Reshaping a nanobody against 5'-methylthioadenosine phosphorylase

The surface this nanobody covers is a largely helical patch on 5'-methylthioadenosine phosphorylase from Alphaproteobacteria, where nonpolar side chains lie among charged and polar ones. Every structure and binding effect described here is computed, and none is measured.

Target sequence, which may be one domain of the protein: MKRLIFALAATLTTGTAAADGFVMGAGRWTCEQVLTIAAQAEGSEFEQLAGWLMGFWSHATFQRETRFIDIVEDVGGRGIFDATMGECQRAPGDTQLYIVSRSMIENTK

Starting nanobody: QVQLVESGGGLVQAGGSLRLACIASGRTYTIYEMAWFRQAPGKEREFVAAITIPWGDTYYGESVKGRFTISRDNAKNTVYLQMNRLKPEDTAVYFCAARGYNDNDDLGPEDFDFWGQGTQVTVSS

Folding the sequences together gives this model.
């Protein structure tokens, strides 16, 4: 059963925008905010931060090679959280979380 | 930076209990882990207990396991050490230590970046 999704294929022919992204949720927060939330270690913002990070990295594993997937599995959600906080400590305080996260994913090989 | 101030030290009889507190101030949001170390006269600084701030995971030195309990109150930037069934061998200066997020899991004194001035605990027979 092979059916083409003709409407989506037609819309894809218009765009150079495929390289651009749109960030929602905790990914828009700054490193200063993120570190403050991590220090509280509880509450809805802490859960949103942890959930956003795990979701963002989970998606990345569908786009990357087996070595990347193995690293993410080995490091785990807490490890990614802690490593991200470490990068945020080194970044300017107004750096957005998604920028740090994208850089970490890109540099994980 | 981070500053640490210990309190709660004192004199106690063997078998007794004591509760130490360590209050962090400054850039406390950079703290990943807080720990207690102790140093008896003429001895090297010894790991006692540690707790991770975001996760609350605890670690204990073998000589204190089952007798000491580390806990945290993140709202007050405070870590506690509950010391029960104290022995004369527990006599030492107790130091609070802290470190930020890094890749090092080791619990040696060299692995911690910030230190308090220490509080004396003396356990008499």

Residues are numbered sequentially along each chain, not by an antibody scheme, and belong to the binder unless marked as the target's. Each step makes one or more swaps in the current lead, the best design so far, and is judged against it.

1. Problem: With Tyr32 to Asp, Gly100 to Pro and Tyr101 to Met, is affinity predicted to rise or fall? Solution: It is predicted to fall sharply, and the starting design stays. In the lead, Tyr32 in CDR1 packs against and hydrogen-bonds to target Asp82. Tyr101 in CDR3 lies on target Asp82, Met85 and Gln89, bonding to the last through its backbone, while Gly100 only grazes target Gln89. The variant has no reliable pose. Charge repulsion from target Asp82, a stiffened loop or the lost rings could each contribute.

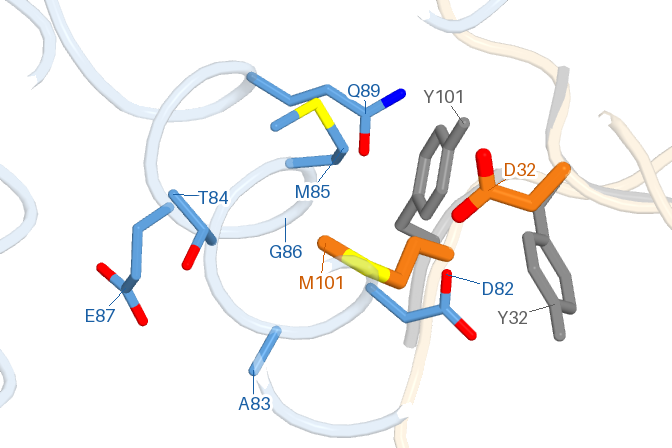
Tyr101 to Met and Tyr32 to Asp, overlaid on the earlier pose near target Asp82, Met85 and Gln89, with old side chains gray, new ones orange and target residues blue. Only one of the repeated predictions is pictured each time, with dashes for its possible hydrogen bonds; a bond that most other predictions lack is treated as absent in the text.

2. Problem: Is the variant with Ile53 to Leu and Tyr101 to Trp predicted to be the better binder? Solution: No, it is predicted to be much worse, and cannot be placed with confidence. Ile53 in CDR2 only brushes target Ala39 and Ala41. Leucine changes its branching, while tryptophan brings a larger ring to the tyrosine's site on the target helix. Either might spoil the fit.

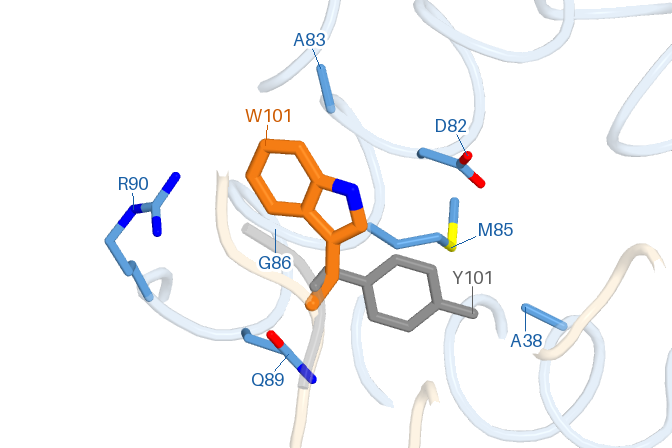
Tyr101 to Trp beside target Asp82, Met85, Gly86 and Gln89.

3. Problem: True or false: Asp57 to Asn, Gly100 to Leu and Tyr101 to Phe would cost the binder some binding. Solution: True, a large loss is predicted, with no dependable pose. Asp57 in CDR2 forms a salt bridge with target Arg78, which neutral asparagine cannot do. Leucine adds bulk where glycine had no side chain, and phenylalanine drops the tyrosine's hydroxyl. The three effects cannot be separated.

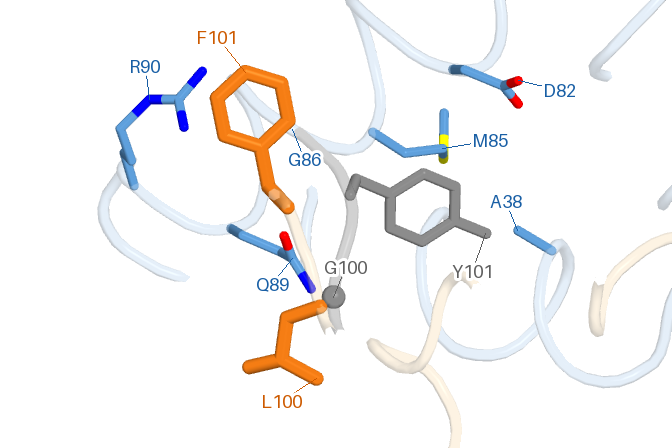
Tyr101 to Phe and Gly100 to Leu, overlaid on the earlier pose near target Asp82, Met85 and Gln89.

4. Problem: Does Ile53 to Ser gain or lose affinity in the prediction? Solution: It loses predicted affinity, and its placement becomes uncertain. Isoleucine's faint contact with target Ala39 and Ala41 hardly explains this. Its nonpolar bulk may instead support the shape of CDR2 in a way that small, polar serine cannot.

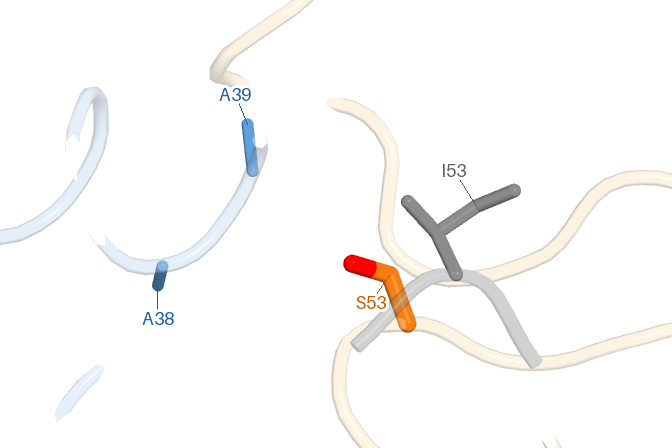
Ile53 to Ser near target Ala38 and Ala39.

5. Problem: Is the Tyr29 to Val variant expected to bind better? Solution: No, it is predicted to be comparable, so the lead is unchanged. Tyr29 in CDR1 rests on target Leu35; valine keeps that contact and also reaches target Ala39. Next door, Thr30 exchanges its backbone hydrogen bond to target Gln89 for packing against it. This nonpolar spot apparently does not need an aromatic ring.

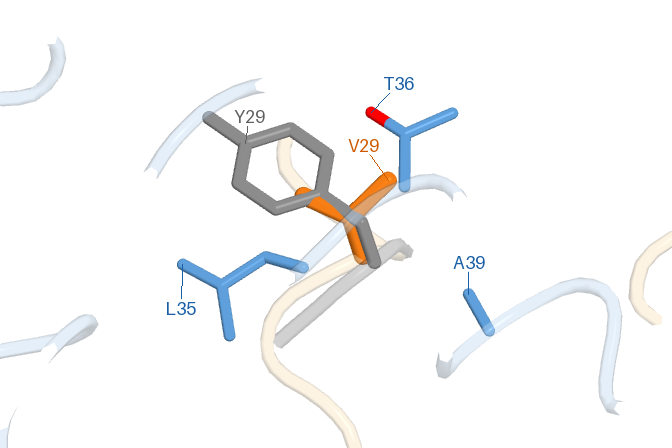
Tyr29 to Val beside target Leu35, Thr36 and Ala39.

6. Problem: True or false: Tyr101 to Asn would weaken binding. Solution: True, predicted binding drops steeply, and no convincing pose remains. This swap stands alone, so the loss belongs to position 101. Asparagine could in principle keep the backbone bond to target Gln89, but it is probably too short and polar to replace a ring spread across target Asp82, Met85 and Gln89.

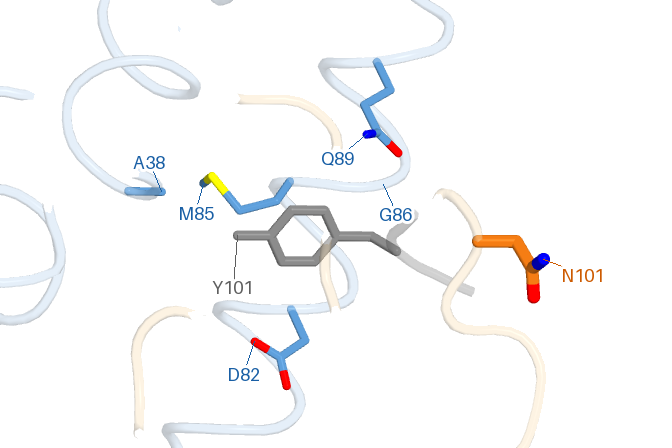
Tyr101 to Asn, overlaid on the earlier pose near target Asp82, Met85 and Gln89.

7. Problem: Which way does predicted affinity move with Thr30 to Val, Tyr32 to Trp and Gly100 to Phe? Solution: It is predicted to fall a long way, leaving the binder without a settled position. Thr30 bonds to target Gln89 through its backbone, which valine need not prevent. Tryptophan, however, removes the tyrosine hydroxyl near target Asp82, and both it and phenylalanine add bulk. Crowding is plausible, though no single swap can be blamed.

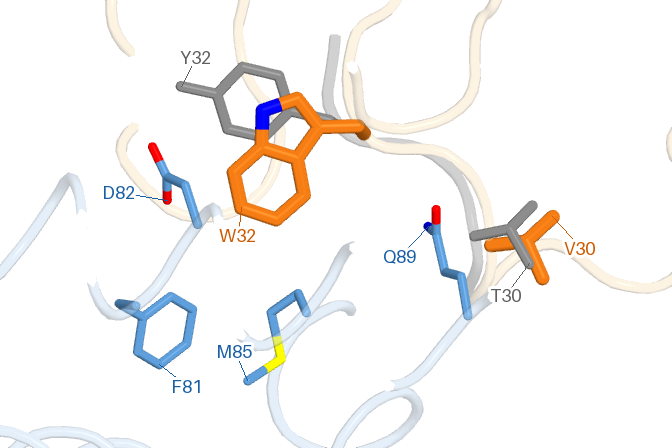
Tyr32 to Trp and Thr30 to Val near target Phe81, Asp82, Met85 and Gln89.

8. Problem: Do Thr30 to Asn and Pro54 to Val make a better predicted binder? Solution: Yes, it is predicted to be better and becomes the current lead. Pro54 in CDR2 only skims target Ala38, Ala41, Phe46 and Asp82, whereas valine packs against target Phe46. Asn30 leans on target Gln89 in place of the threonine's backbone bond, and Tyr32 loses its hydrogen bond to target Asp82. Firmer nonpolar packing may outweigh those lost bonds, but the credit belongs to the pair.

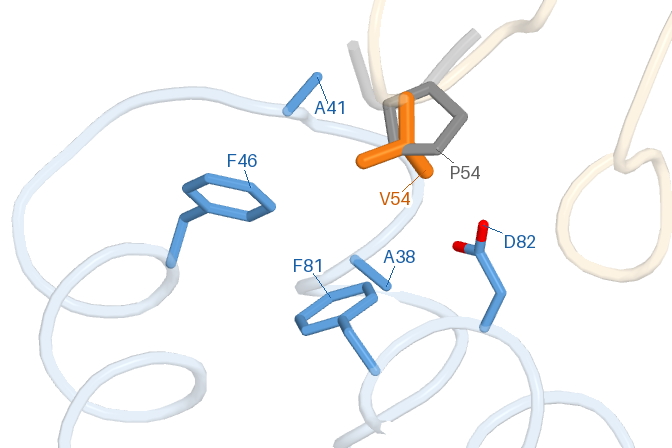
Pro54 to Val among target Ala38, Ala41, Phe46, Phe81 and Asp82.

9. Problem: True or false: Tyr29 to Lys, Tyr32 to His and Trp55 to Phe would sacrifice binding. Solution: True, the computed loss is large and no trustworthy pose emerges. Trp55 in CDR2 packs on target Phe46, Arg78 and Phe81 and hydrogen-bonds to target Asp82. Phenylalanine is smaller and lacks its ring NH donor. Lysine also brings a charge toward target Leu35, and histidine shrinks the ring against target Asp82, so the cause may be shared.

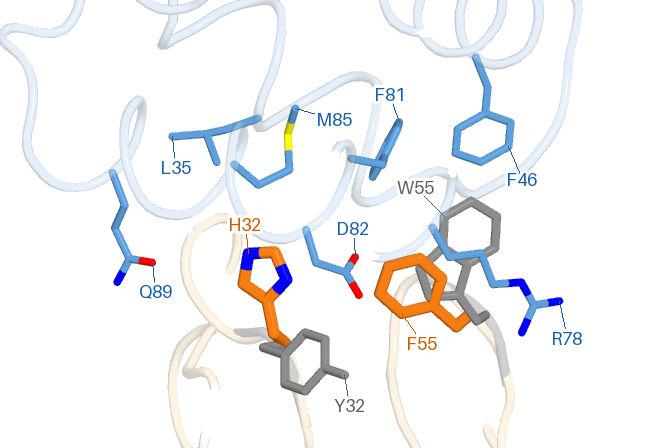
Trp55 to Phe and Tyr32 to His, overlaid on the earlier pose near target Phe46, Arg78, Phe81 and Asp82.

10. Problem: Does Tyr29 to Met raise or lower predicted affinity? Solution: It raises predicted affinity, and the swap is carried forward. Both side chains pack on target Leu35, so no new partner explains the gain. Flexible, nonpolar methionine may fit the leucine more closely than a rigid ring does, while reaching further than the valine of step 5.

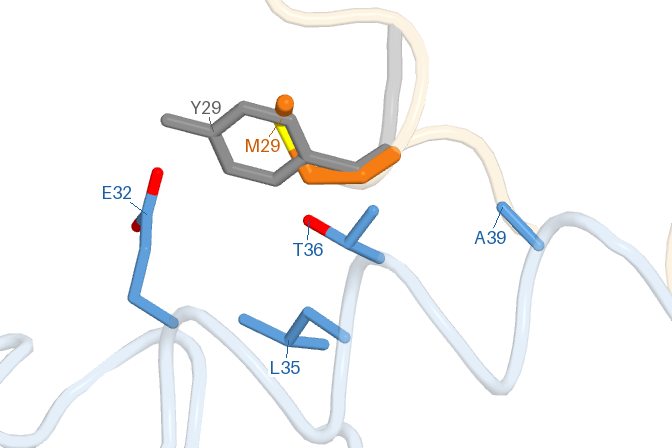
Tyr29 to Met beside target Glu32, Leu35, Thr36 and Ala39.

11. Problem: Is the Val54 to Ser variant predicted to beat the current lead? Solution: No, it is predicted to be worse. In the lead as now modelled, Val54 touches both target Phe46 and Phe81. Serine keeps the first, loses the second and makes a hydrogen bond to the backbone of target Ala38. That bond seemingly fails to repay the lost nonpolar packing.

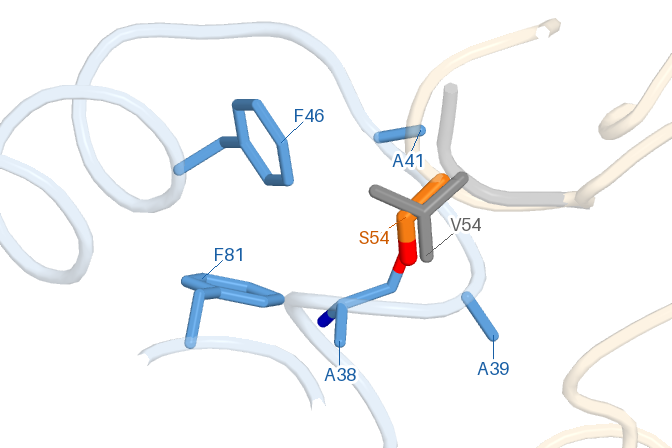
Val54 to Ser near target Ala38, Phe46 and Phe81.

12. Problem: True or false: Asn30 to Ile and Tyr101 to Gln would give up some binding. Solution: True, a heavy loss is predicted, and the pose is unresolved. In this lead, Asn30 and Tyr101 both pack on target Gln89 and bond to it through their backbones, and the tyrosine also covers target Asp82, Met85 and Gly86. Replacing the ring with an amide recalls step 6, although branched, nonpolar isoleucine may also suit target Gln89 poorly.

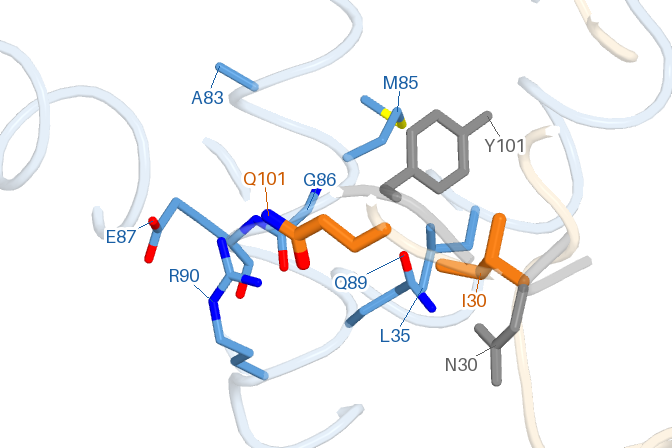
Tyr101 to Gln and Asn30 to Ile, overlaid on the earlier pose near target Met85, Gly86 and Gln89.

13. Problem: Is affinity expected to grow or shrink with Asp105 to Ser and Asp106 to Gly? Solution: It is predicted to shrink greatly, with no secure pose. Neither CDR3 aspartate has a steady contact with the target, so the interface offers no explanation. Removing both might disturb the loop that presents Tyr101.

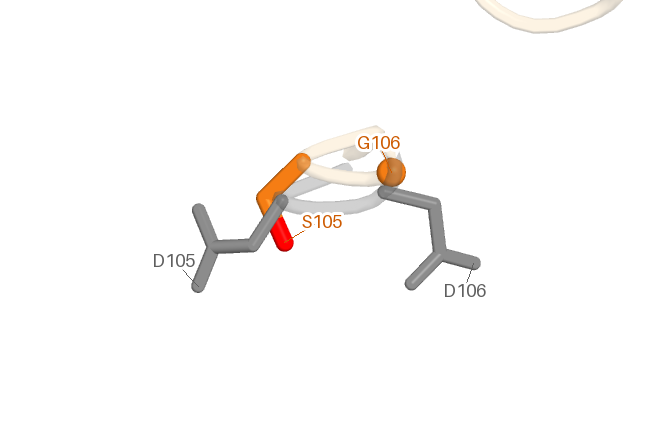
Asp105 to Ser and Asp106 to Gly, overlaid on the earlier pose, with no target residue near enough to draw.

14. Problem: Do Arg27 to Thr, Ile53 to Thr and Val54 to Tyr improve predicted binding? Solution: No, the variant is predicted to be worse. Arg27 in CDR1 has a salt bridge with target Glu32, which threonine gives up, while position 53 keeps its faint contacts. Tyr54 extends the valine's packing to target Ala38 and Met85, but the binder shifts. Tyr32 regains its bond to target Asp82, and Tyr101 picks up target Ala83 while losing target Met85 and Gln89. The larger ring may push the binder aside, though the missing salt bridge could matter too.

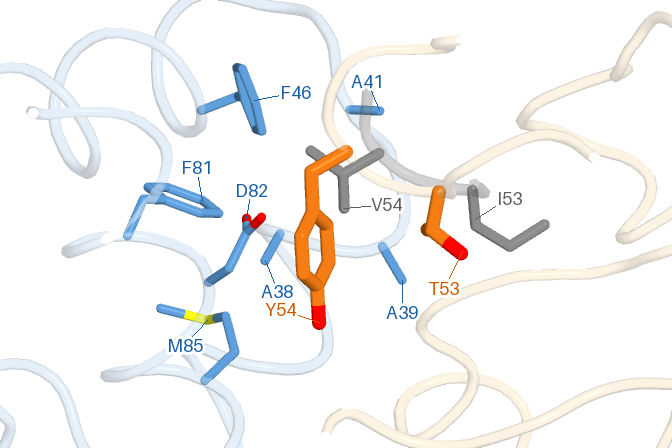
Val54 to Tyr and Ile53 to Thr near target Ala38, Phe46, Phe81 and Met85.

15. Problem: True or false: Glu33 to Ile, Asn102 to Gly and Asp106 to Gly would erode binding. Solution: False, binding is predicted to improve, and this becomes the current lead. None of these positions, one in CDR1 and two in CDR3, steadily touches the target before or after. Framework residue Asn74 does gain a hydrogen bond to the backbone of target Ala39, so the swaps may act together by adjusting how the loops sit. Gly106 is tolerated here, which casts some suspicion on Asp105 to Ser in step 13.

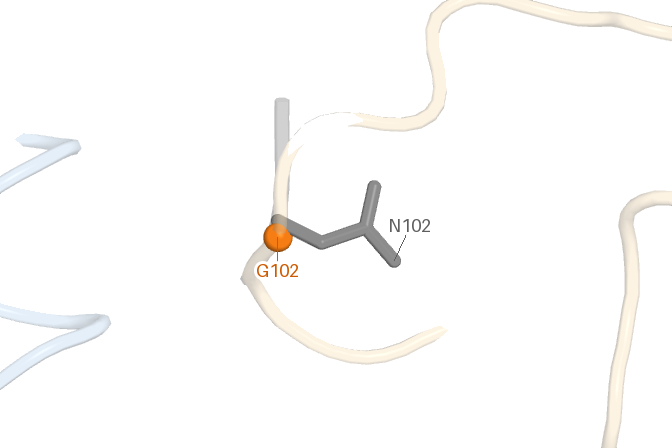
Asn102 to Gly, with no target residue near enough to draw.

16. Problem: Does Val54 to Phe add to predicted affinity or take from it? Solution: Predicted affinity falls severely, and the binder cannot be positioned reliably. A ring might seem a natural partner for target Phe46 and Phe81, but the space that valine fills is probably too tight. That reading also fits the shift seen with tyrosine in step 14.

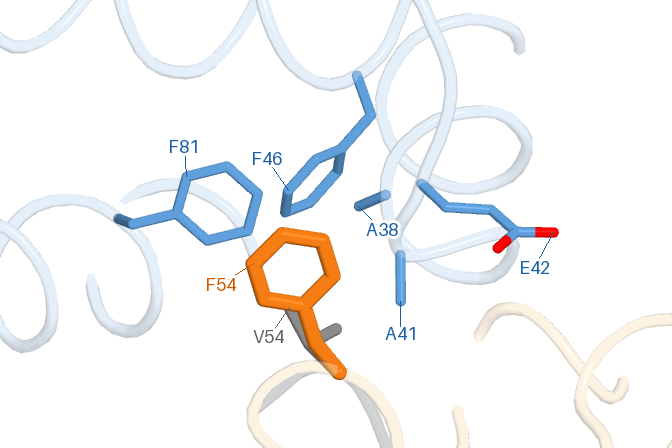
Val54 to Phe, overlaid on the earlier pose near target Ala38, Phe46 and Phe81.

17. Problem: Is the variant with Met29 to Ser, Val54 to Ala and Tyr101 to His the better predicted binder? Solution: No, it is predicted to be far worse. Ser29 still meets target Leu35, but Ala54 only grazes the phenylalanines that valine packed against. His101 keeps target Met85, Gly86 and Gln89, backbone bond included, yet loses target Asp82. Ile53 gains packing on target Ala39. All three new side chains are smaller, so the interface is probably underfilled.

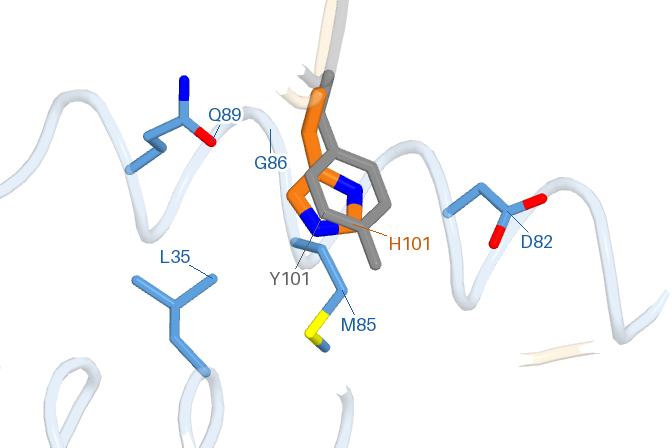
Tyr101 to His beside target Asp82, Met85, Gly86 and Gln89.

18. Problem: True or false: Tyr32 to Glu, Gly100 to Leu and Tyr101 to Trp would cost binding. Solution: True, the predicted cost is large, and no credible pose is found. Tyr32 now only brushes target Asp82, but glutamate would bring a like charge close to it. Leucine and tryptophan could crowd the area around target Gln89, which Gly100 skims and Tyr101 holds. Their separate shares are unknown.

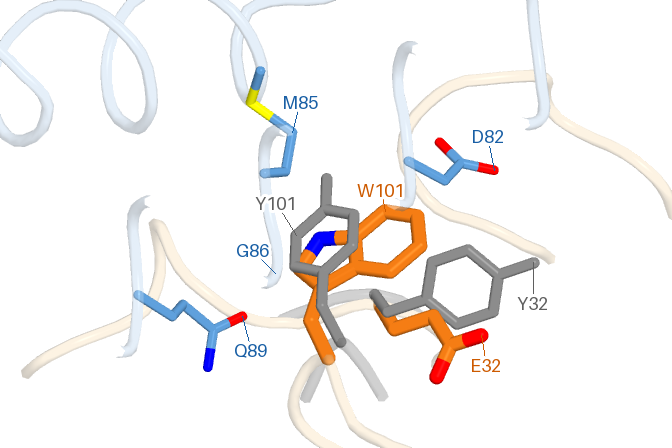
Tyr101 to Trp and Tyr32 to Glu, overlaid on the earlier pose near target Asp82, Met85 and Gln89.

The best design overall comes from step 15 and carries Tyr29 to Met, Thr30 to Asn, Glu33 to Ile, Pro54 to Val, Asn102 to Gly and Asp106 to Gly. It is predicted to bind far better than the start, with moderate confidence in its modelled interface.

Final nanobody: QVQLVESGGGLVQAGGSLRLACIASGRTMNIYIMAWFRQAPGKEREFVAAITIVWGDTYYGESVKGRFTISRDNAKNTVYLQMNRLKPEDTAVYFCAARGYGDNDGLGPEDFDFWGQGTQVTVSS

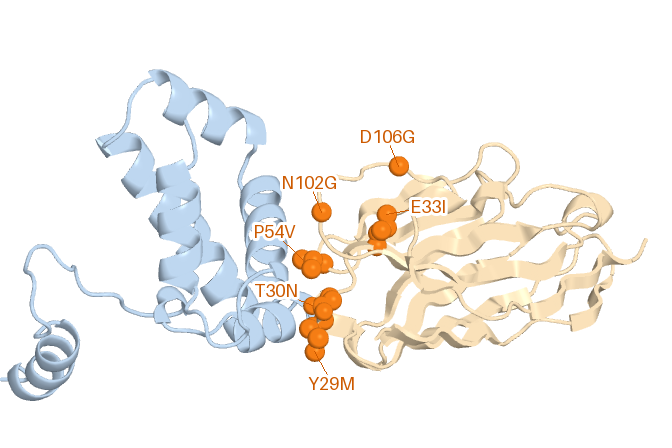
The whole final complex, with the target pale blue, the binder pale orange and side chains that differ from the start as orange spheres.

Against this target, the predictions favor well-fitted packing flanked by salt bridges. Tyr101 covers target Asp82, Met85, Gly86 and Gln89, and every variant replacing it fares far worse, though only asparagine is tested alone. Target Phe46 and Phe81 suit a compact nonpolar side chain such as valine at 54, beside Trp55, which also bonds to target Asp82. Target Leu35 suits methionine at 29. Arg27 and Asp57 complement target Glu32 and Arg78, Asn30 rests on target Gln89, and Asn74 bonds to the backbone of target Ala39, although none of these is tested in isolation.

The predictions disfavor serine at 53 or 54, an aromatic ring at 54 and a small polar residue at 101. On weaker evidence from combined swaps, they also argue against an acid at 32, anything larger than glycine at 100, and changing Asp105, even though it has no steady contact with the target.